Mutational analysis of a minibinder against a lipoyl-binding domain-containing protein

The target was a bacterial lipoyl-binding domain-containing protein, or possibly one domain of it.

Target sequence: MGRVALEGAALSLRAPMPGLVLRVLVAEGEQVHPGRPLVVIEAMKMENELRAAGAGLVRRVLVAPGDAVEKGALLVELGPGAR

Starting binder sequence: SPLTEEERERRRRYFRRLQERLLRLAERVIREARRRARRGGRRGRRYRRLAEDLEAVYDMLDYLFDHRFDFRDENVEEQILRNYRKFLELAEEV

All structures and effects on binding were computational predictions, and none was measured.

The binder mutant Y63G looked like a large step backward from the starting design in predicted binding. Y63, in helix 2, had rested against target P16 and L50 and hydrogen-bonded to the backbone of target R51. With glycine, the binder could not be placed reliably on the target, probably because the ring and its hydroxyl had anchored it.

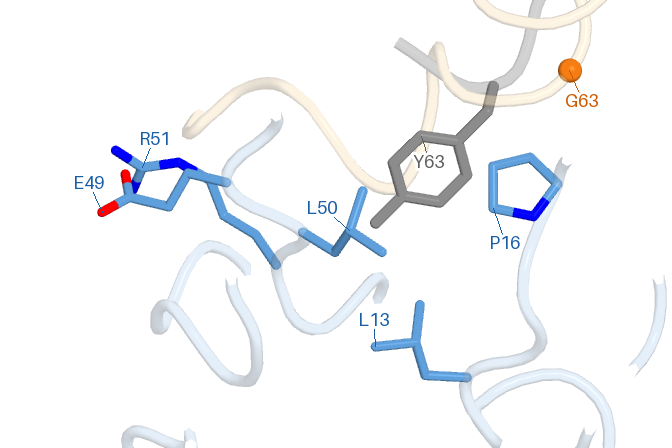
Binder mutation Y63G, with the old side chain in gray, the new residue in orange, and target L13, P16, E49, L50 and R51 in blue. Each close-up shows one of several predicted models, with close polar atoms joined by dashes; the text follows the consensus of the predictions, so the two can differ.

Predicted binding after D70K and E92R together was better than that of the starting design. Neither position, in helices 2 and 3 respectively, touched the target consistently before or after. Elsewhere, binder H67 and F71 gained packing against target R51 and A53, respectively, while binder V76 and Q79 lost theirs against target R51 and N48. The added positive charge may have acted indirectly, but neither mutation could be credited alone. Both were carried into the working design.

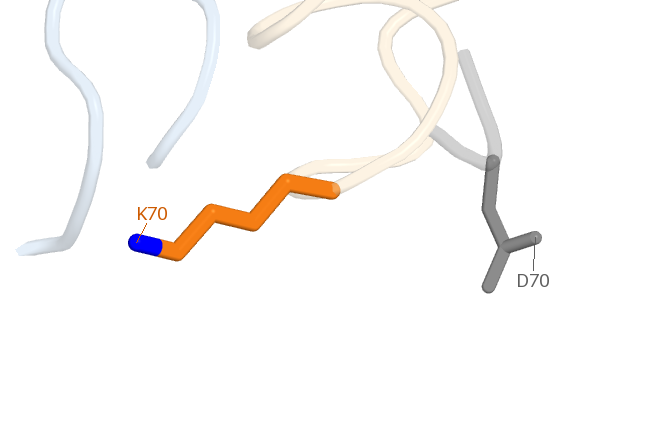
Binder mutation D70K, with the old binder overlaid on the new pose and no target residue near enough to be drawn.

A56L with F71W, both in helix 2, was predicted to reduce affinity relative to the working design. L56 kept the alanine's contact with target M17 and reached P18, while W71 added target L11 to the existing contact with A53. Binder D59 stopped packing against target K71. The extra bulk may have unseated the helix despite the new contacts, and the pair was dropped.

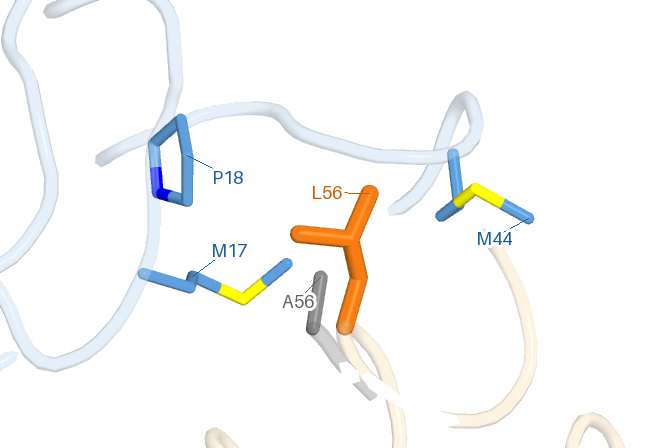
Binder mutation A56L beside target M17, P18 and M44.

The N75D mutant appeared neutral in the predictions and was not kept. N75, in helix 3, had only grazed target R51, whereas aspartate formed a salt bridge with it. Losses elsewhere may have offset this, since binder M60 parted from target I41 and binder Q79 lost its hydrogen bond to target N48.

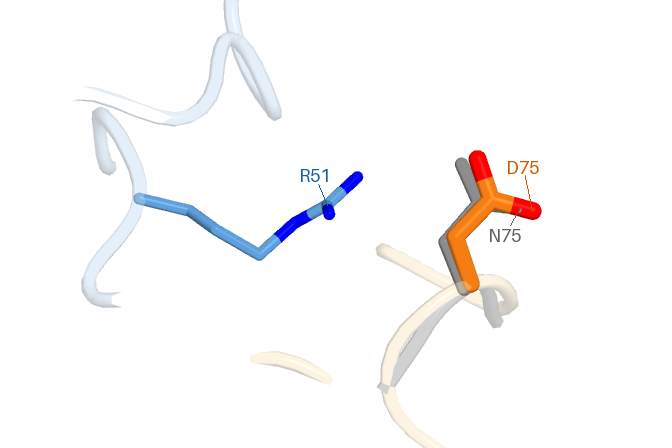
Binder mutation N75D beside target R51.

Modelled binding after D59G was on par with that of the working design. D59, in helix 2, had lain against target K71 and formed a salt bridge with it, while glycine only brushed target P16 and K71. The charge pair thus seemed dispensable, as solvent-exposed salt bridges often are. D59 was left in place.

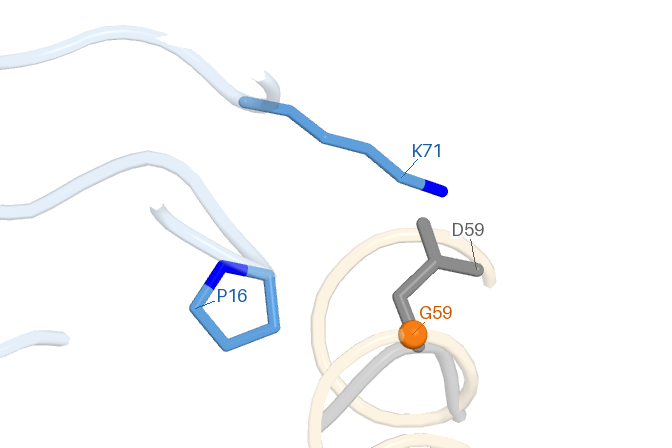
Binder mutation D59G with target P16 and K71.

E9R with H67N was predicted to preserve affinity. Position 9, in helix 1, made no lasting target contact with either residue. H67, in helix 2, had packed against target R51 and A53 and hydrogen-bonded to the R51 backbone, and asparagine sustained none of this. Histidine therefore appeared to contribute little, unless E9R compensated for its loss. Neither mutation was adopted.

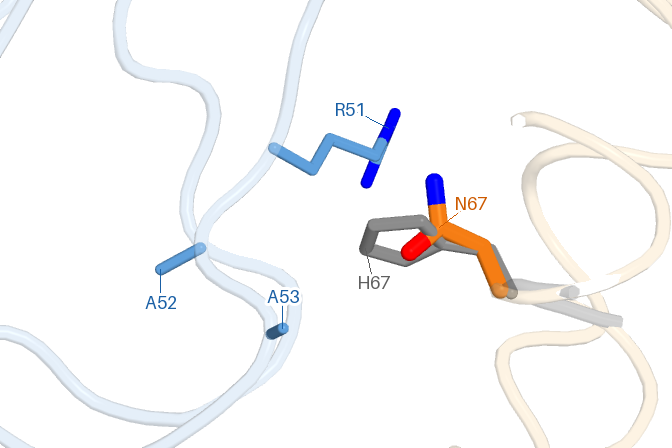
Binder mutation H67N near target R51, A52 and A53.

The H67M mutant emerged as an improvement in predicted binding. Methionine gave up the hydrogen bond to the target R51 backbone but still packed against R51 and A53, and binder F71 gained contact with target L11. A flexible nonpolar chain plausibly suited the alanine and the aliphatic stem of the arginine better than a polar ring did. H67M joined D70K and E92R in the working design.

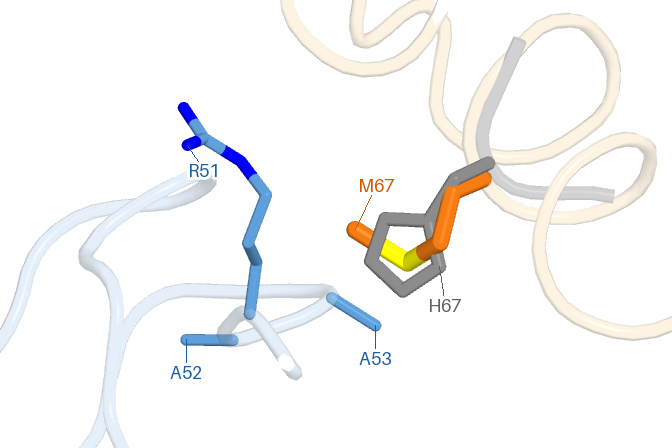
Binder mutation H67M near target R51, A52 and A53.

Computed binding after F71Y matched that of the updated working design. Phenylalanine had touched target L11 and A53, whereas tyrosine retained only A53. This suggested that the added hydroxyl was tolerated and that the L11 contact was not essential in itself. F71 was retained.

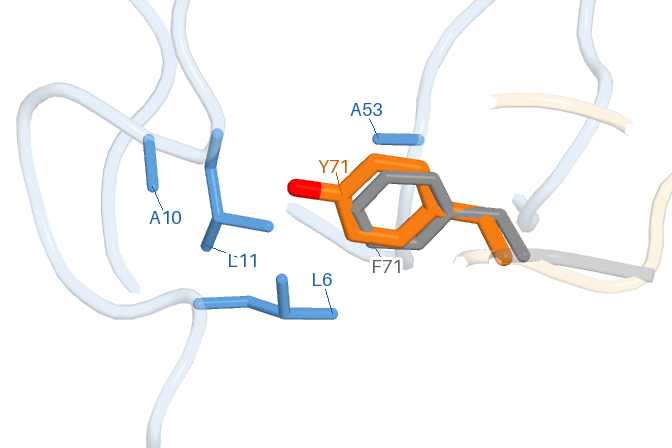
Binder mutation F71Y with target L6, A10, L11 and A53.

D53W was predicted to leave affinity about the same and was not carried forward. Aspartate and tryptophan at this helix 2 position both lay against target M44. The large ring found no additional partner, which may explain why so different a side chain mattered so little.

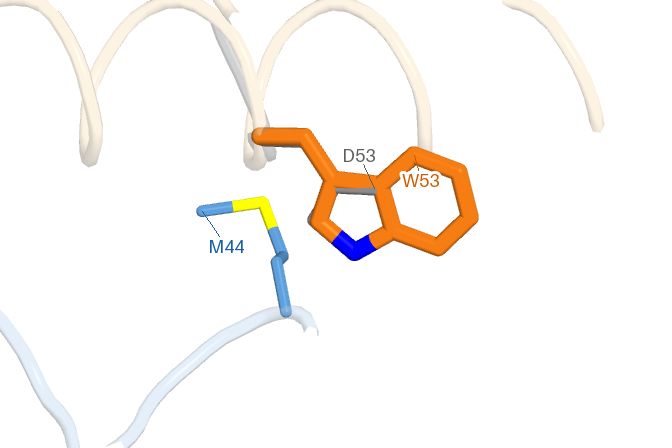
Binder mutation D53W beside target M44.

The mutant combining T4S and M67V registered as a setback in the predictions and was discarded. Binder position 4, in a loop, had no stable target contact in either form. Valine at 67 only skimmed target R51 and lost A53, and binder F71 left target L11, although binder V76 gained packing against R51. A short, branched side chain probably lacked methionine's reach, but an effect of T4S was not excluded.

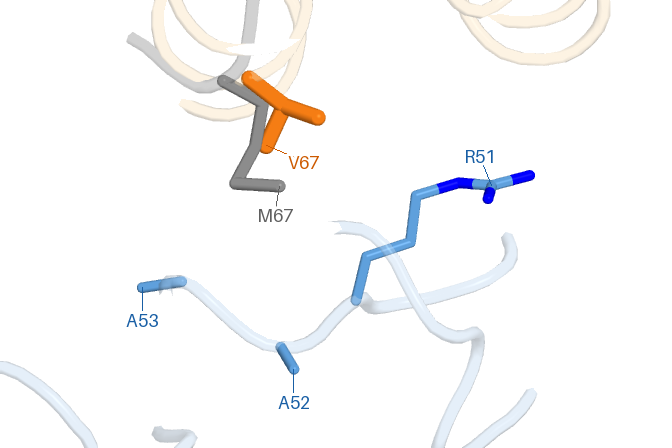
Binder mutation M67V near target R51, A52 and A53.

Predicted binding after D73S and Q79R was far worse than that of the working design. Serine removed the salt bridge between binder loop residue D73 and target R51. In helix 3, Q79 had packed against target E49 and hydrogen-bonded to N48 and the E49 backbone, and arginine exchanged these contacts for a hydrogen bond to the target E47 backbone. Binder F71 also lost target L11. Disrupted polar contacts along this target strand were the likely cause, and the pair was rejected.

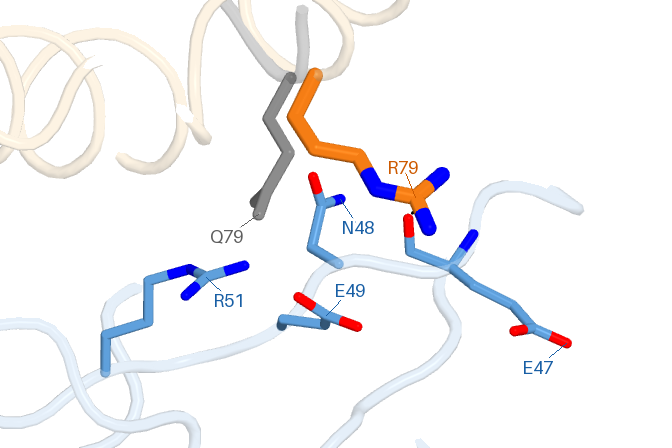
Binder mutation Q79R with target E47, N48, E49 and R51.

Q79R alone was predicted to reduce affinity relative to the working design, though less severely than the double mutant. Arginine made only glancing contact with target E47, N48 and E49, apparently being too long to reproduce glutamine's hydrogen bonds. The comparison implied that D73S had added to the earlier loss, at least alongside R79. Q79 was kept.

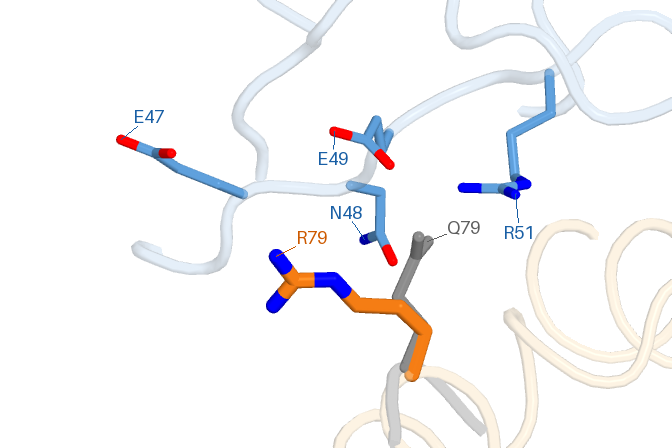
The single binder mutation Q79R with target E47, N48, E49 and R51.

The V76W mutant looked like a step backward in modelled binding and was set aside. Valine, in helix 3, had scarcely reached target R51, whereas tryptophan packed against it and binder M67 ceased to. Binder F71 moved from target L11 and A53 to P34 and G35, and binder R82 gained a hydrogen bond to the target E47 backbone. The indole seemed to win its contact by displacing a more favorable arrangement.

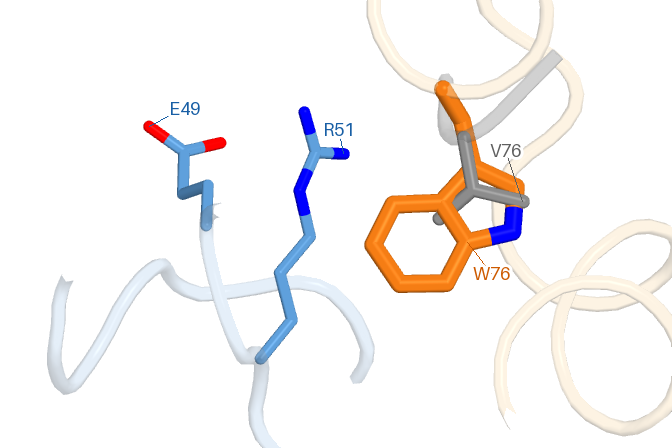
Binder mutation V76W beside target E49 and R51.

Computed binding after A56F and F71L was weaker than that of the working design, which stayed unchanged. F56 extended from target M17 to P18 and M44, while L71 kept target A53 but traded L11 for P34. Binder D59 again lost its packing against target K71. The resemblance to the A56L and F71W mutant suggested limited room at position 56, although both mutants also altered position 71.

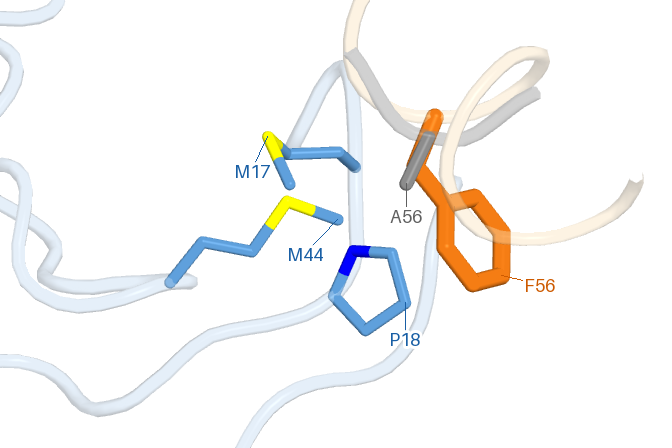
Binder mutation A56F beside target M17, P18 and M44.

Y63K was predicted to reduce affinity sharply and was rejected. Lysine held none of the tyrosine's contacts with target P16, L50 and the R51 backbone. Binder D59, M60 and M67 also lost packing against target K71, I41 and R51, respectively, while binder F71 picked up target P34 and binder V76 met R51. As with glycine, the result pointed to a need for the tyrosine side chain on this nonpolar patch, where a long charged chain was no substitute.

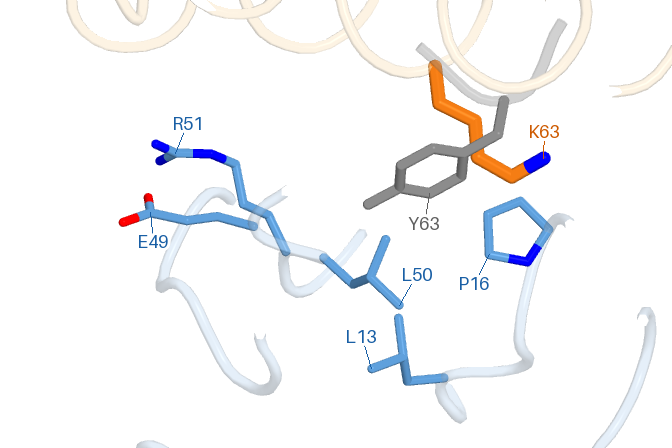
Binder mutation Y63K with target L13, P16, E49, L50 and R51.

The mutant carrying Q79N and N83Y, both in helix 3, amounted to a large predicted loss and was dropped. The shorter N79 still hydrogen-bonded to target N48 but no longer reached E49. Y83 stayed against target M46 but replaced the asparagine's hydrogen bond to N48 with packing, and binder M60 lost target I41. This strand appeared to favor precisely placed amides, though the two effects could not be separated.

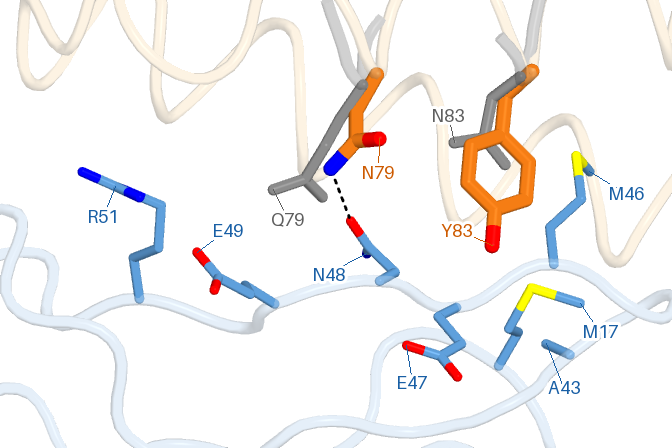
Binder mutations Q79N and N83Y with target M17, A43, M46, E47, N48, E49 and R51.

Predicted binding after L90V was level with that of the working design. Both side chains at this helix 3 position made only marginal contact with target M44, so there was presumably little to gain or lose. L90 was retained.

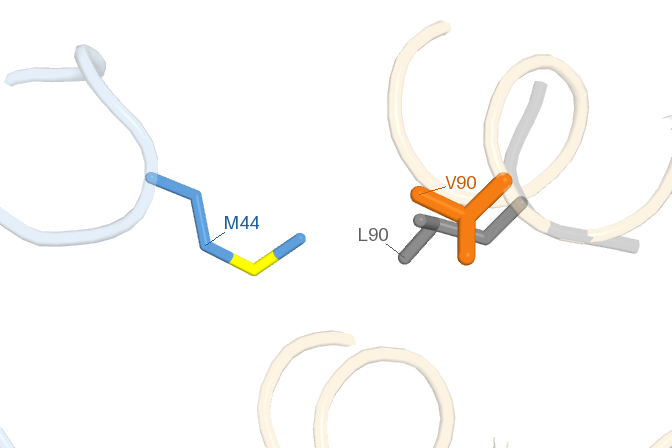
Binder mutation L90V near target M44.

M67Y was predicted to lower affinity relative to the working design and was not adopted. Tyrosine kept the packing against target R51 and A53, added A52 and hydrogen-bonded to the R51 backbone, while binder F71 lost target L11. These contacts did not readily explain the decline, since F71Y had shed L11 without penalty. Like histidine, tyrosine may have fitted less well because its ring was rigid.

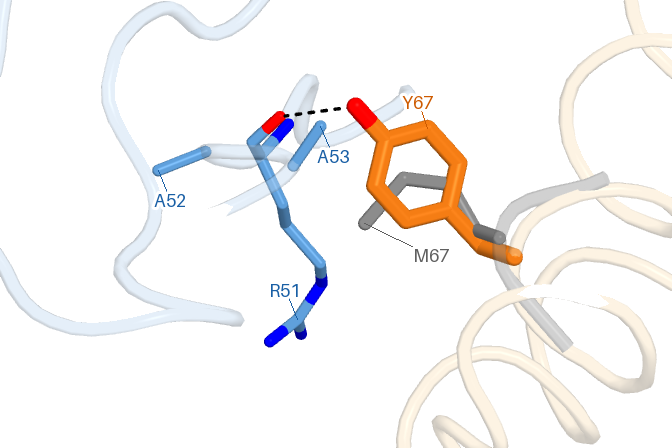
Binder mutation M67Y near target R51, A52 and A53.

The N75Q mutant came out as neither a gain nor a loss in predicted binding and was not kept. Glutamine packed against target R51, which asparagine had only grazed. As with N75D, closer engagement of that arginine from this position brought no evident benefit.

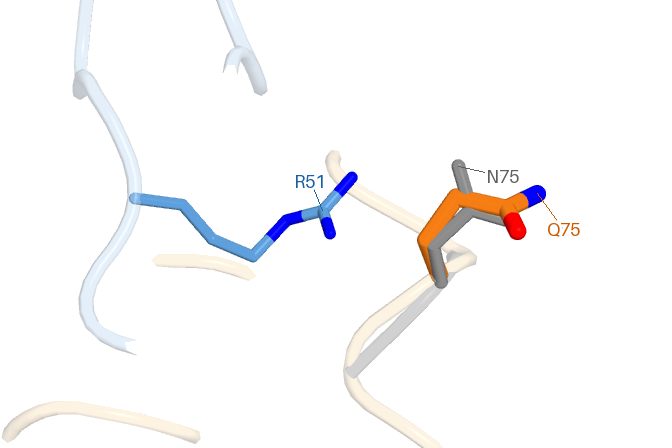
Binder mutation N75Q beside target R51.

The best design overall carried D70K, E92R and H67M. It was predicted to bind far better than the starting design, and its interface was modelled with confidence.

Final binder sequence: SPLTEEERERRRRYFRRLQERLLRLAERVIREARRRARRGGRRGRRYRRLAEDLEAVYDMLDYLFDMRFKFRDENVEEQILRNYRKFLELAREV

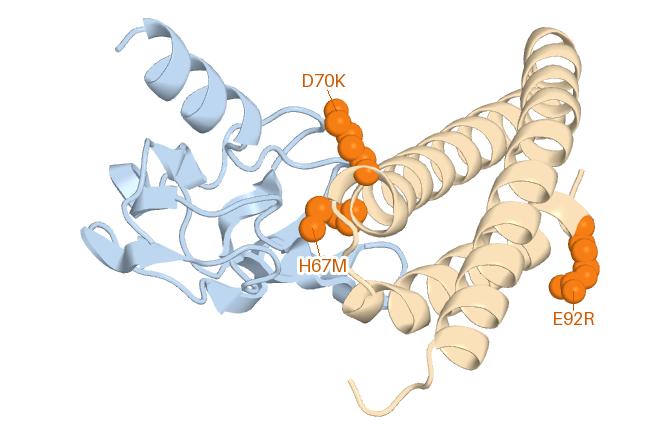
The final complex, with the target in pale blue, the binder in pale orange and the side chains that differ from the start as orange spheres.

Taken together, the predictions favored a binder with nonpolar packing along helix 2 and hydrogen bonds from helix 3 to the target strand spanning M46 to R51. The clearest requirement was binder Y63, with its ring against target P16 and L50 and a hydrogen bond to the R51 backbone. Nearby, binder M60 lay among target P16, M17, I41, N48 and L50, although it was never varied. At binder position 67, flexible methionine suited target R51 and A53 best of the residues tried, and either phenylalanine or tyrosine served at position 71. On the polar side, the predictions favored glutamine at binder position 79 for target N48 and E49. Double mutants also supported keeping binder N83 for target N48 and an acidic residue at binder position 73 for target R51. Binder K70 and R92 were favored as a pair, without stable contacts of their own.

The predictions argued against replacing binder Y63, lengthening or shortening Q79, placing tryptophan at position 76 and, less certainly, enlarging A56. Binder positions 53, 59, 75 and 90 tolerated the changes tried but offered no gain. Larger side chains often added contacts without improving predicted binding, so preserving the fit of neighboring residues appeared to matter more than covering more of the target.